Side-chain substitutions in a minibinder against a Myroides DinB-like protein

The target was a DinB-like domain-containing protein from Myroides.

Target sequence: MSHLNYIKKAEGYKVEDALLNRIPVIVETLEEITKQNKWNFAYAEGKWTLKEVVQHLIDCERIFSYRALHIARQDTSILSGFDENIYVDNAKREDKGVSELVEEYVCLMKSIYFEFKGFTKDALALSNQVANYVVTVEEIGKIMYGHSLHHLDVIKERYLD

Starting binder sequence: LSKDQIDLLIKLTIQKIEAFMMMLEHFAENIGDDGVKQKMIDTVQSIKESMQQLADLVKERLS

Predicted structure:
């Protein structure tokens, strides 16, 4: 259900258009976090800070980009799941400043745009099993779009004034 | 706004403009007139070079 909701957010876009067009929208949300001085803010105990939310986004982009590449290159080996809480817990972000984190995220999103732009129509249609469901390369790109926009909605509703 | 907030906002603004330049390049690839297409690509490249100079100035301010 949630991956289908993410794909639905990309409805009406070519996948590379979705992955490009999200960048300024995401950057505008990062600007608002900065204006409100909320990078280290969590809205409740046990919730991620916004710095940790952005780290989660970066980690997911890397994993989803790898999955898309793996399937597009027709590698048939099994694609593992991952535990997002373990990833965030181990990220040790006290040593990386917000400016560096933001630069990493924007560079990664640009790289992913070129990754999907480079895939042929046939490669985009390839599918394989990822965790509990089968997805195409194209659908993975749409999931990246929808996942990032979902977190922007959470940021705006739960973290920002 | 603190100095750190202002510096980060400048960086984010530069990155947003760069993303819009990528959108223009992407759109330009669909232009059928080769002369217009090349003019847009050249103009975007000139803007990107100016944006790099601005980014370098921001780095000098922070160092």
């Amino acid at each position: 259900m949630s991956h289908l909701n993410y794909i639905k957010k990309a409805e009406g876009y070519k996948v590379e258009d979705a992955l490009l067009n999200r960048i300024p929208v995401i950057v505008e949300t990062l600007e608002e976090i900065t204006k409100q001085n909320k990078w280290n803010f969590a809205y409740a105990e046990g919730k991620w800070t916004l710095k940790e939310v952005v780290q989660h986004l970066i980690d997911c982009e890397r994993i989803f980009s790898y999955r898309a590449l793996h399937i597009a290159r027709q590698d048939t080996s099994i694609l593992s799941g991952f535990d997002e809480n373990i990833y965030v817990d181990n990220a040790k972000r006290e040593d990386k400043g917000v400016s560096e984190l933001v630069e990493e995220y924007v560079c990664l999103m640009k790289s992913i745009y070129f990754e999907f732009k480079g895939f042929t129509k046939d490669a985009l249609a390839l599918s394989n099993q990822v965790a509990n469901y089968v997805v195409t390369v194209e659908e993975i790109g749409k999931i990246m779009y929808g996942h990032s926009l979902h977190h922007l909605d959470v940021i705006k509703e739960r973290y920002l004034d | 706004l603190s100095k750190d907030q202002i510096d980060l906002l400048i960086k984010l603004t530069i990155q947003k403009i760069e993303a819009f330049m990528m959108m223009l390049e992407h759109f330009a690839e669909n232009i059928g007139d080769d002369g217009v297409k090349q003019k847009m690509i050249d103009t975007v490249q000139s803007i990107k070079e100016s944006m790099q100079q601005l980014a370098d100035l921001v780095k000098e301010r922070l160092s």

All structures and effects described here came from computation, and none was measured in an experiment.

Trial 1. T13S removed a methyl group from a threonine in the binder's first helix that only grazed target E31. The variant ranked level with the starting sequence, which remained the working design. Serine was just as marginal a neighbor of E31, suggesting that the methyl group alone contributed little.

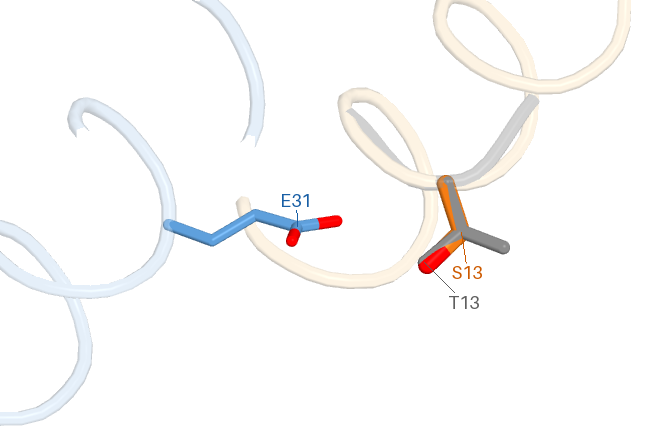
T13S beside target E31, with the old side chain in gray, the new one in orange and the target's residues in blue. Each close-up shows one of several predicted models, with close polar atoms joined by dashes; a bond that most other predictions lack is treated as absent in the text.

Trial 2. A19L/F20Y changed adjacent first-helix residues that rested on target I23 and P24, respectively. The pair was predicted to bind worse and was dropped. Leucine kept I23 and reached target K110, while tyrosine kept P24 and hydrogen-bonded to target E28. However, binder K16 lost its packing on P24, and binder M22 its packing on K110. New contacts may have come at the expense of existing ones, though neither substitution could be blamed individually.

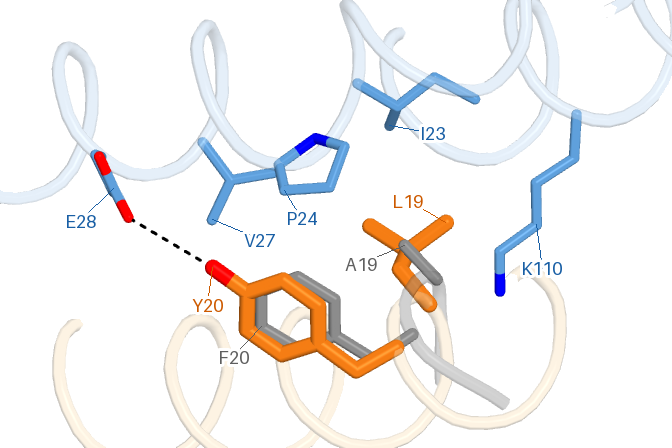
A19L/F20Y with target I23, P24, V27, E28 and K110.

Trial 3. L9A/E18K shortened a leucine lying against target E31, T34 and K35, and reversed the charge of a glutamate paired with target K110. The variant ranked far lower and was discarded. It could not be placed on the target with confidence, so its contacts were unknown. Lost packing and repulsion between lysines were both plausible causes.

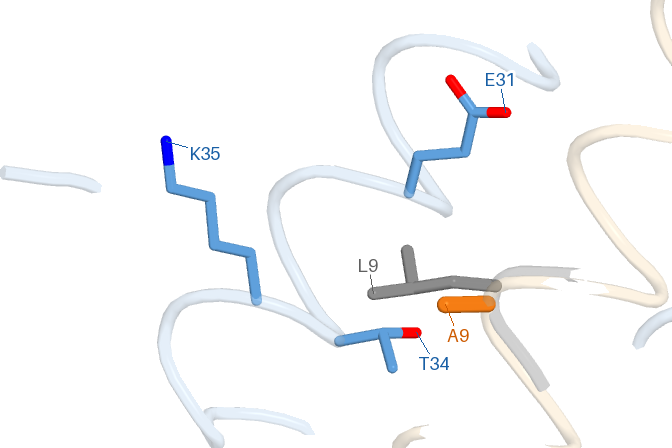
L9A with target E31, T34 and K35.

Trial 4. L9Y put an aromatic ring in place of the same leucine, which lay against target E31, T34 and K35. Predicted binding was much worse, and leucine stayed. Tyrosine touched T34 and K35 but not E31, and binder Q5 no longer packed against T34. The long, rigid side chain probably fitted this stretch of target helix less well than leucine did.

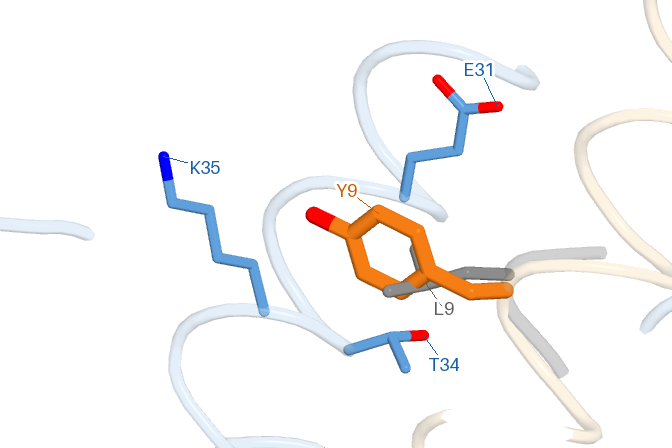
L9Y with target E31, T34 and K35.

Trial 5. Q15L replaced a first-helix glutamine that leaned on target V106. The variant was predicted to bind better and became the working design. Leucine contacted both V102 and V106 of the target, and binder A19 gained contact with target P24. Valine side chains offer an amide no hydrogen-bonding partner, so a nonpolar residue was probably the better match for this patch.

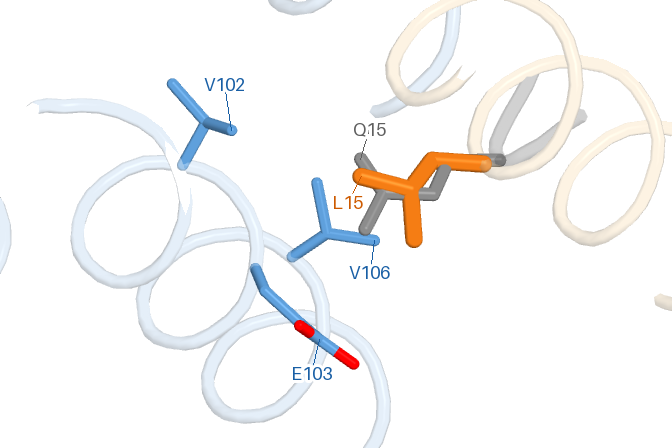
Q15L with target V102, E103 and V106.

Trial 6. A19D introduced a negative charge where the binder's alanine sat against target I23 and P24. It ranked far below the working design and was rejected. Aspartate retained only I23, binder K16 and F20 both lost contact with P24, and binder L15 lost target V102. A carboxylate pressed against a nonpolar surface gives up water without compensation, which likely unsettled the surrounding packing.

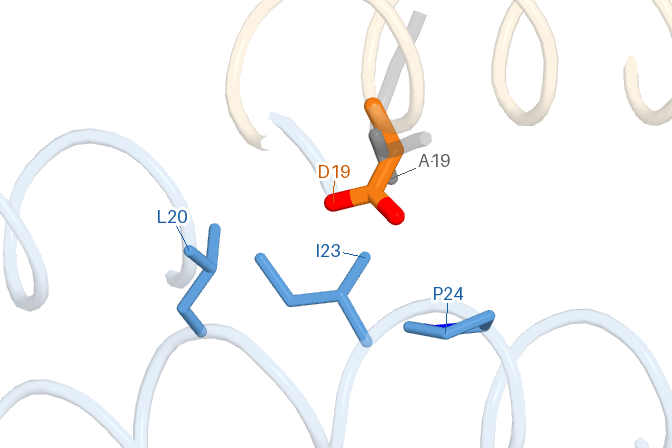
A19D with target L20, I23 and P24.

Trial 7. F20Y/F27Y added hydroxyl groups to two first-helix phenylalanines, of which F20 lay on target P24 and F27 had no lasting contact with the target. The pair ranked higher, and both substitutions entered the working design. Y20 preserved the packing on P24, while Y27 formed a hydrogen bond to target N21. That bond was a plausible source of the gain, but neither substitution was tested alone.

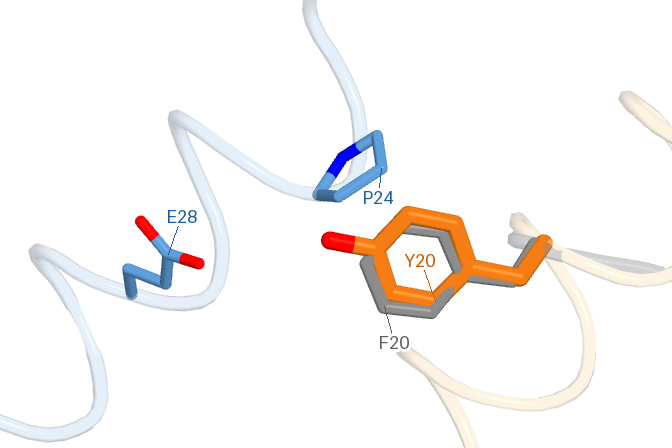
F20Y with target P24 and E28.

Trial 8. S46N altered a residue in the binder's second helix that made no consistent contact with the target. Predicted binding was essentially unchanged, and serine was retained. Asparagine also stayed clear of the target, as might be expected for a polar exchange away from the interface.

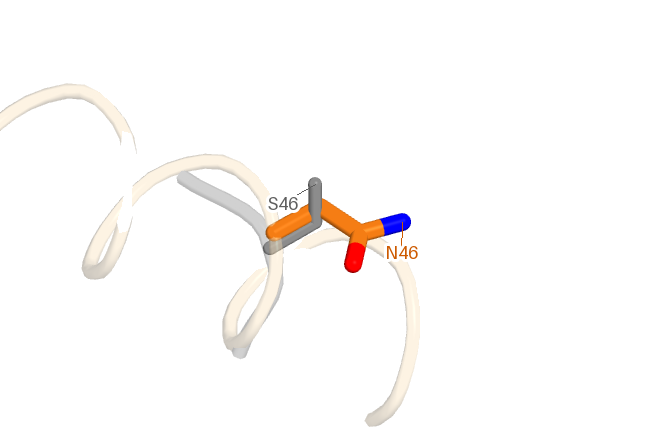
S46N, with no target residue near enough to be drawn.

Trial 9. S2T added a methyl group in the binder's N-terminal loop, where serine did not steadily touch the target. The variant ranked about the same and was not adopted. Threonine found no partner either, so this conservative change apparently left the interface alone.

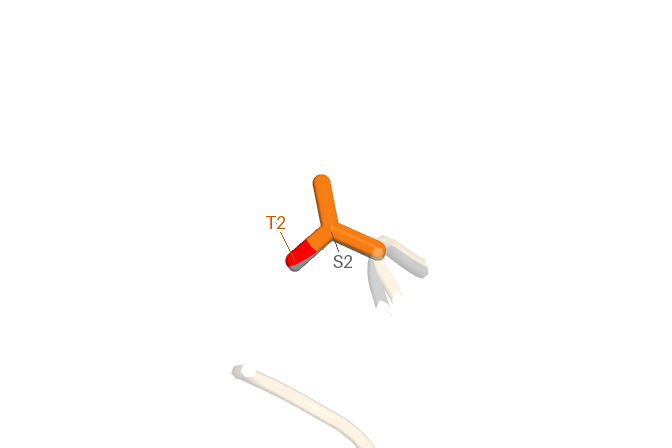
S2T, with no target residue near enough to be drawn.

Trial 10. L9P/L15I replaced two binder leucines, the first against target E31, T34 and K35 and the second against target V102 and V106. The variant was predicted to bind worse, and both leucines were kept. Proline touched only T34, and isoleucine only V106. Binder Q5 also lost its packing on T34 and its hydrogen bonds to the backbone of T34 and K35. Proline cannot donate a helical backbone hydrogen bond and may have distorted the start of the helix, although its effect could not be separated from that of isoleucine.

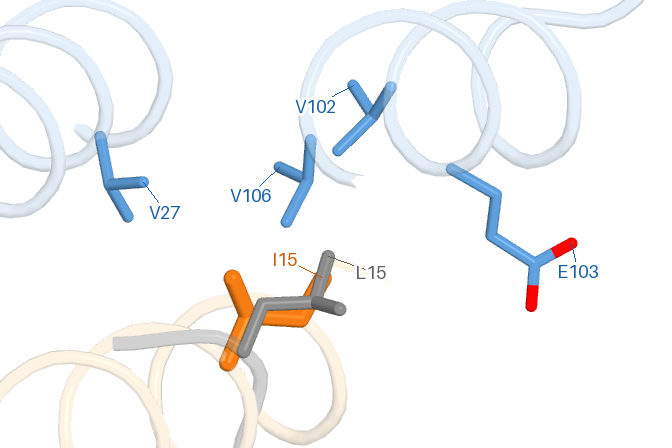
L15I with target V27, V102, E103 and V106.

Trial 11. L15M exchanged the branched side chain on target V102 and V106 for a flexible, unbranched one. The ranking scarcely moved, and the working design kept leucine. Methionine touched V106 but not V102. Nonpolar character therefore seemed to matter more here than contact with both valines.

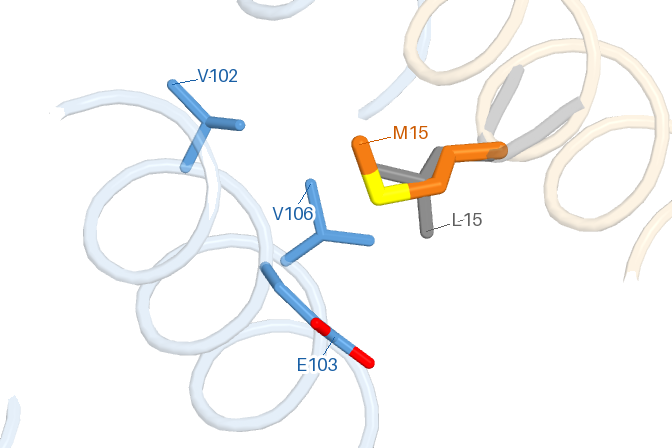
L15M with target V102, E103 and V106.

Trial 12. K11R changed a first-helix lysine that hydrogen-bonded to target S99 and lay against target E103 in a salt bridge. The variant was predicted to bind about equally well and was not carried forward. Arginine maintained the packing and salt bridge with E103 but lost the bond to S99. Binder L15 gained contact with E103, while binder L8 lost target W39. Either long, positive side chain appeared able to serve the glutamate.

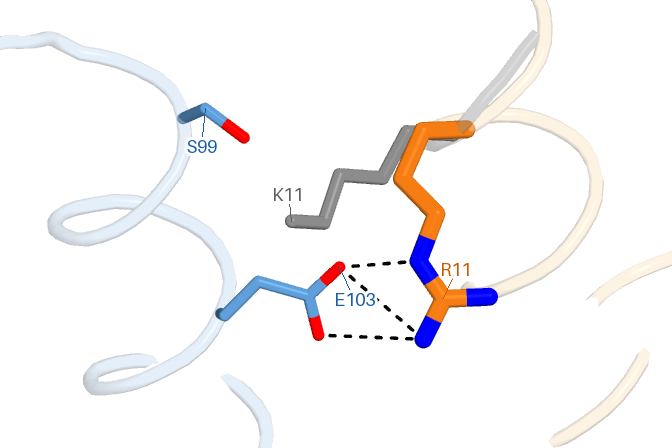
K11R with target S99 and E103.

Trial 13. A19K placed a positive charge at the binder position resting on target I23 and P24. The variant ranked much lower, so alanine remained. Lysine touched only I23 and formed no salt bridge. Together with the aspartate result, this suggested that the nonpolar site accepted a charge of either sign poorly.

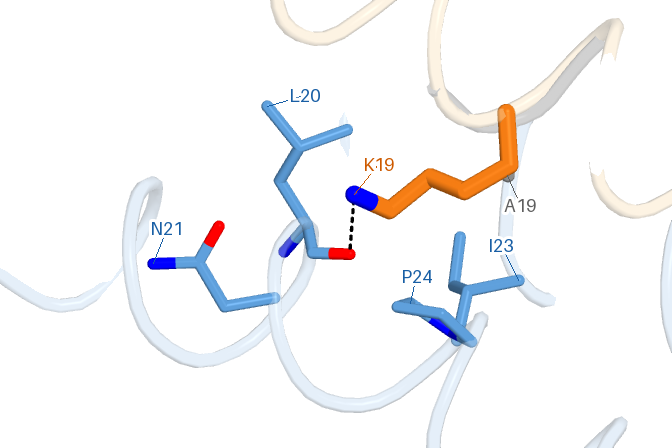
A19K with target L20, N21, I23 and P24.

Trial 14. K11N/K16W replaced two binder lysines. K11 engaged target S99 and E103, while K16 lay across target P24 and V27 and formed a salt bridge with target E31. Predicted binding was worse, and the pair was set aside. Asparagine hydrogen-bonded to E103, and tryptophan covered P24, V27 and E28, with a hydrogen bond to E28. Both salt bridges were gone, however, and binder M23 lost contact with P24. Neutral groups probably compensated poorly for the ion pairs, though the share of each substitution was unresolved.

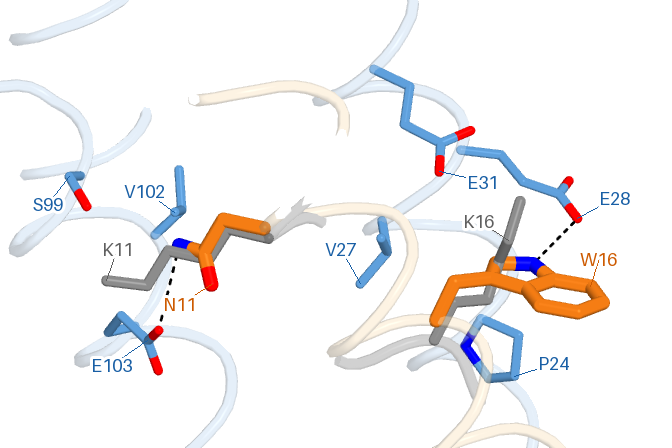
K11N/K16W with target P24, V27, E28, E31, S99, V102 and E103.

Trial 15. K16L replaced only the lysine that crossed target P24 and V27 and paired with target E31. It ranked lower and was not kept. Leucine packed on P24, V27 and E28, and binder Y20 gained a hydrogen bond to E28, but the salt bridge disappeared. Lysine likely suited this site because it supplied both a hydrocarbon stem for the nonpolar residues and a charged tip for the glutamate.

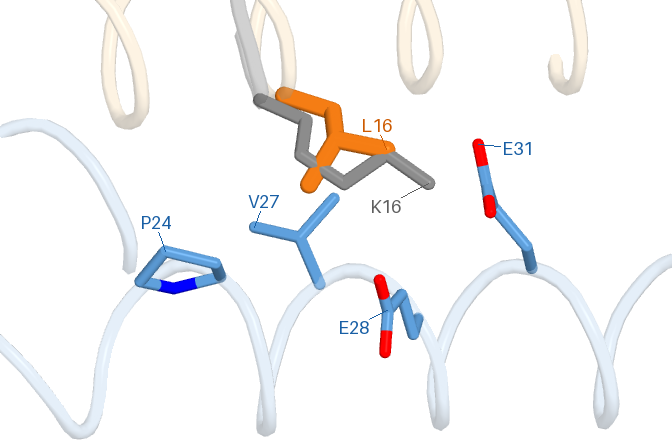
K16L with target P24, V27, E28 and E31.

Trial 16. T13V swapped a hydroxyl for a methyl group on the threonine that brushed target E31. The variant was predicted to bind far better and became the working design. Valine itself still only skimmed E31, but packing appeared elsewhere: binder L1 on target K35, binder K11 on target S99, and binder K16 on target E28. The residue's own contacts did not explain so large a gain. Since serine had made no difference, removing the hydroxyl may have helped indirectly, perhaps by changing how the helix was seated.

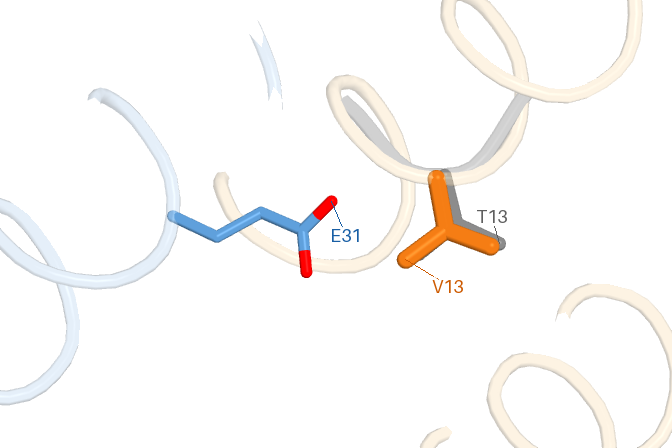
T13V beside target E31.

Trial 17. A19M lengthened the small side chain against target I23 and P24. The variant ranked about level with the working design, which kept alanine. Methionine gave up P24 but reached target V106 and K110 as well as I23, while binder L15 lost target V102. The site evidently had room for a flexible, uncharged residue, pointing to charge more than size as the likely problem with aspartate and lysine.

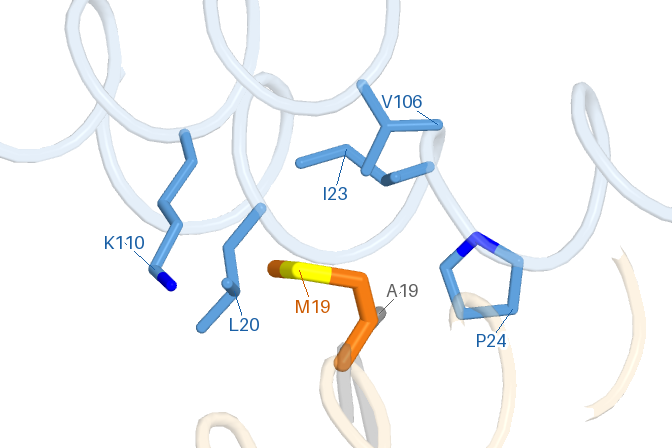
A19M with target L20, I23, P24, V106 and K110.

Trial 18. E29K reversed the charge of a glutamate, late in the first helix, that formed a salt bridge with target K117. Predicted binding hardly changed, and the substitution was not adopted. The new lysine lay close to K117 despite their like charges. At this end of the interface, water may have screened both the original attraction and the new repulsion.

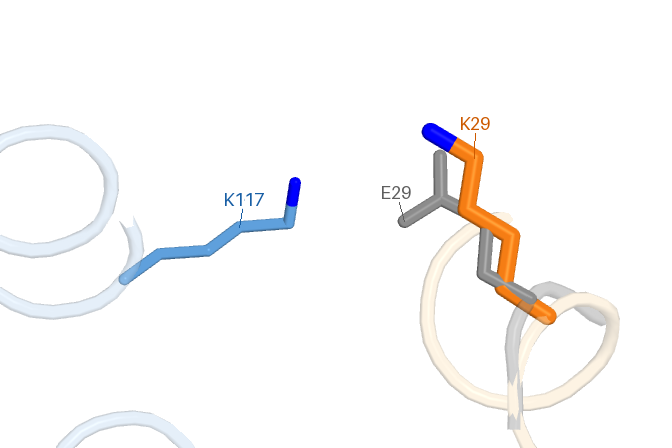
E29K with target K117.

Trial 19. L12F enlarged a first-helix leucine nestled among target V27, L30, E31 and V102. The variant ranked far lower and was rejected. Phenylalanine retained L30, E31 and V102 and reached target T34, but it lost V27, and binder L15 lost V102. The flat ring probably fitted poorly into a largely aliphatic hollow between two target helices.

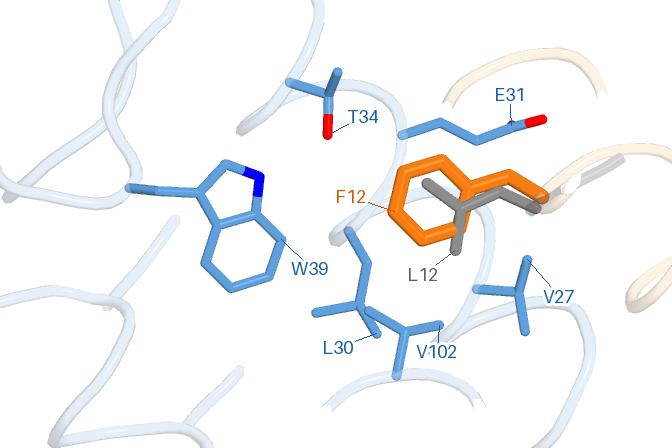
L12F with target V27, L30, E31, T34, W39 and V102.

The best design overall was that of trial 16, which carried T13V/Q15L/F20Y/F27Y. It ranked far higher than the starting sequence, and its interface was predicted with confidence.

Final binder sequence: LSKDQIDLLIKLVILKIEAYMMMLEHYAENIGDDGVKQKMIDTVQSIKESMQQLADLVKERLS

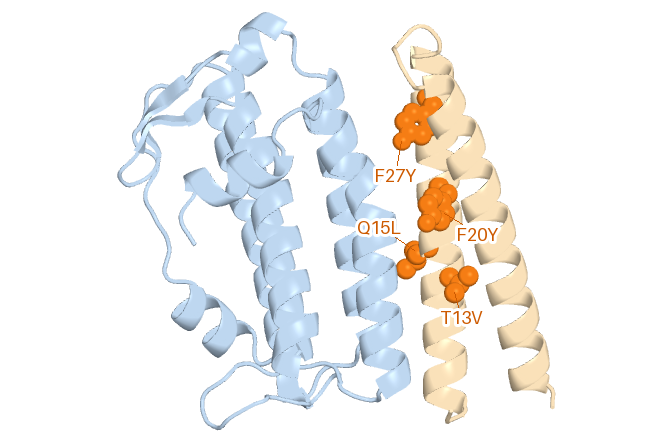
The whole final complex, with the target in pale blue, the binder in pale orange and the side chains that differ from the start as orange spheres.

The predictions favored a binder whose first helix laid well-fitted nonpolar side chains along the target's helices. Leucine was preferred at binder position 9, against target E31, T34 and K35, and at position 12, among target V27, L30, E31 and V102. Position 15 did well with leucine or methionine facing target V106, and position 19 with alanine or methionine against target I23. Valine was strongly favored at position 13, despite hardly touching the target. Binder L8, M22 and M23 extended the nonpolar surface in the model but were never varied.

Around this core, the predictions favored lysine at binder position 16, which in the final model paired with target E28 and E31, and lysine or arginine at position 11, facing target E103. Tyrosines at positions 20 and 27 were favored as a pair, meeting target P24 and N21, respectively. Hydrogen bonds from binder Q5 and H26 and the salt bridge from binder E18 to target K110 also appeared in the model, though none was tested alone. The charge at position 29 mattered little.

The changes to avoid, according to the predictions, were the aromatic residues tried at positions 9 and 12, a charge of either sign at position 19, and loss of the positive charge at position 16. Alanine and proline at position 9 were also suspect, although each was tried only alongside another substitution.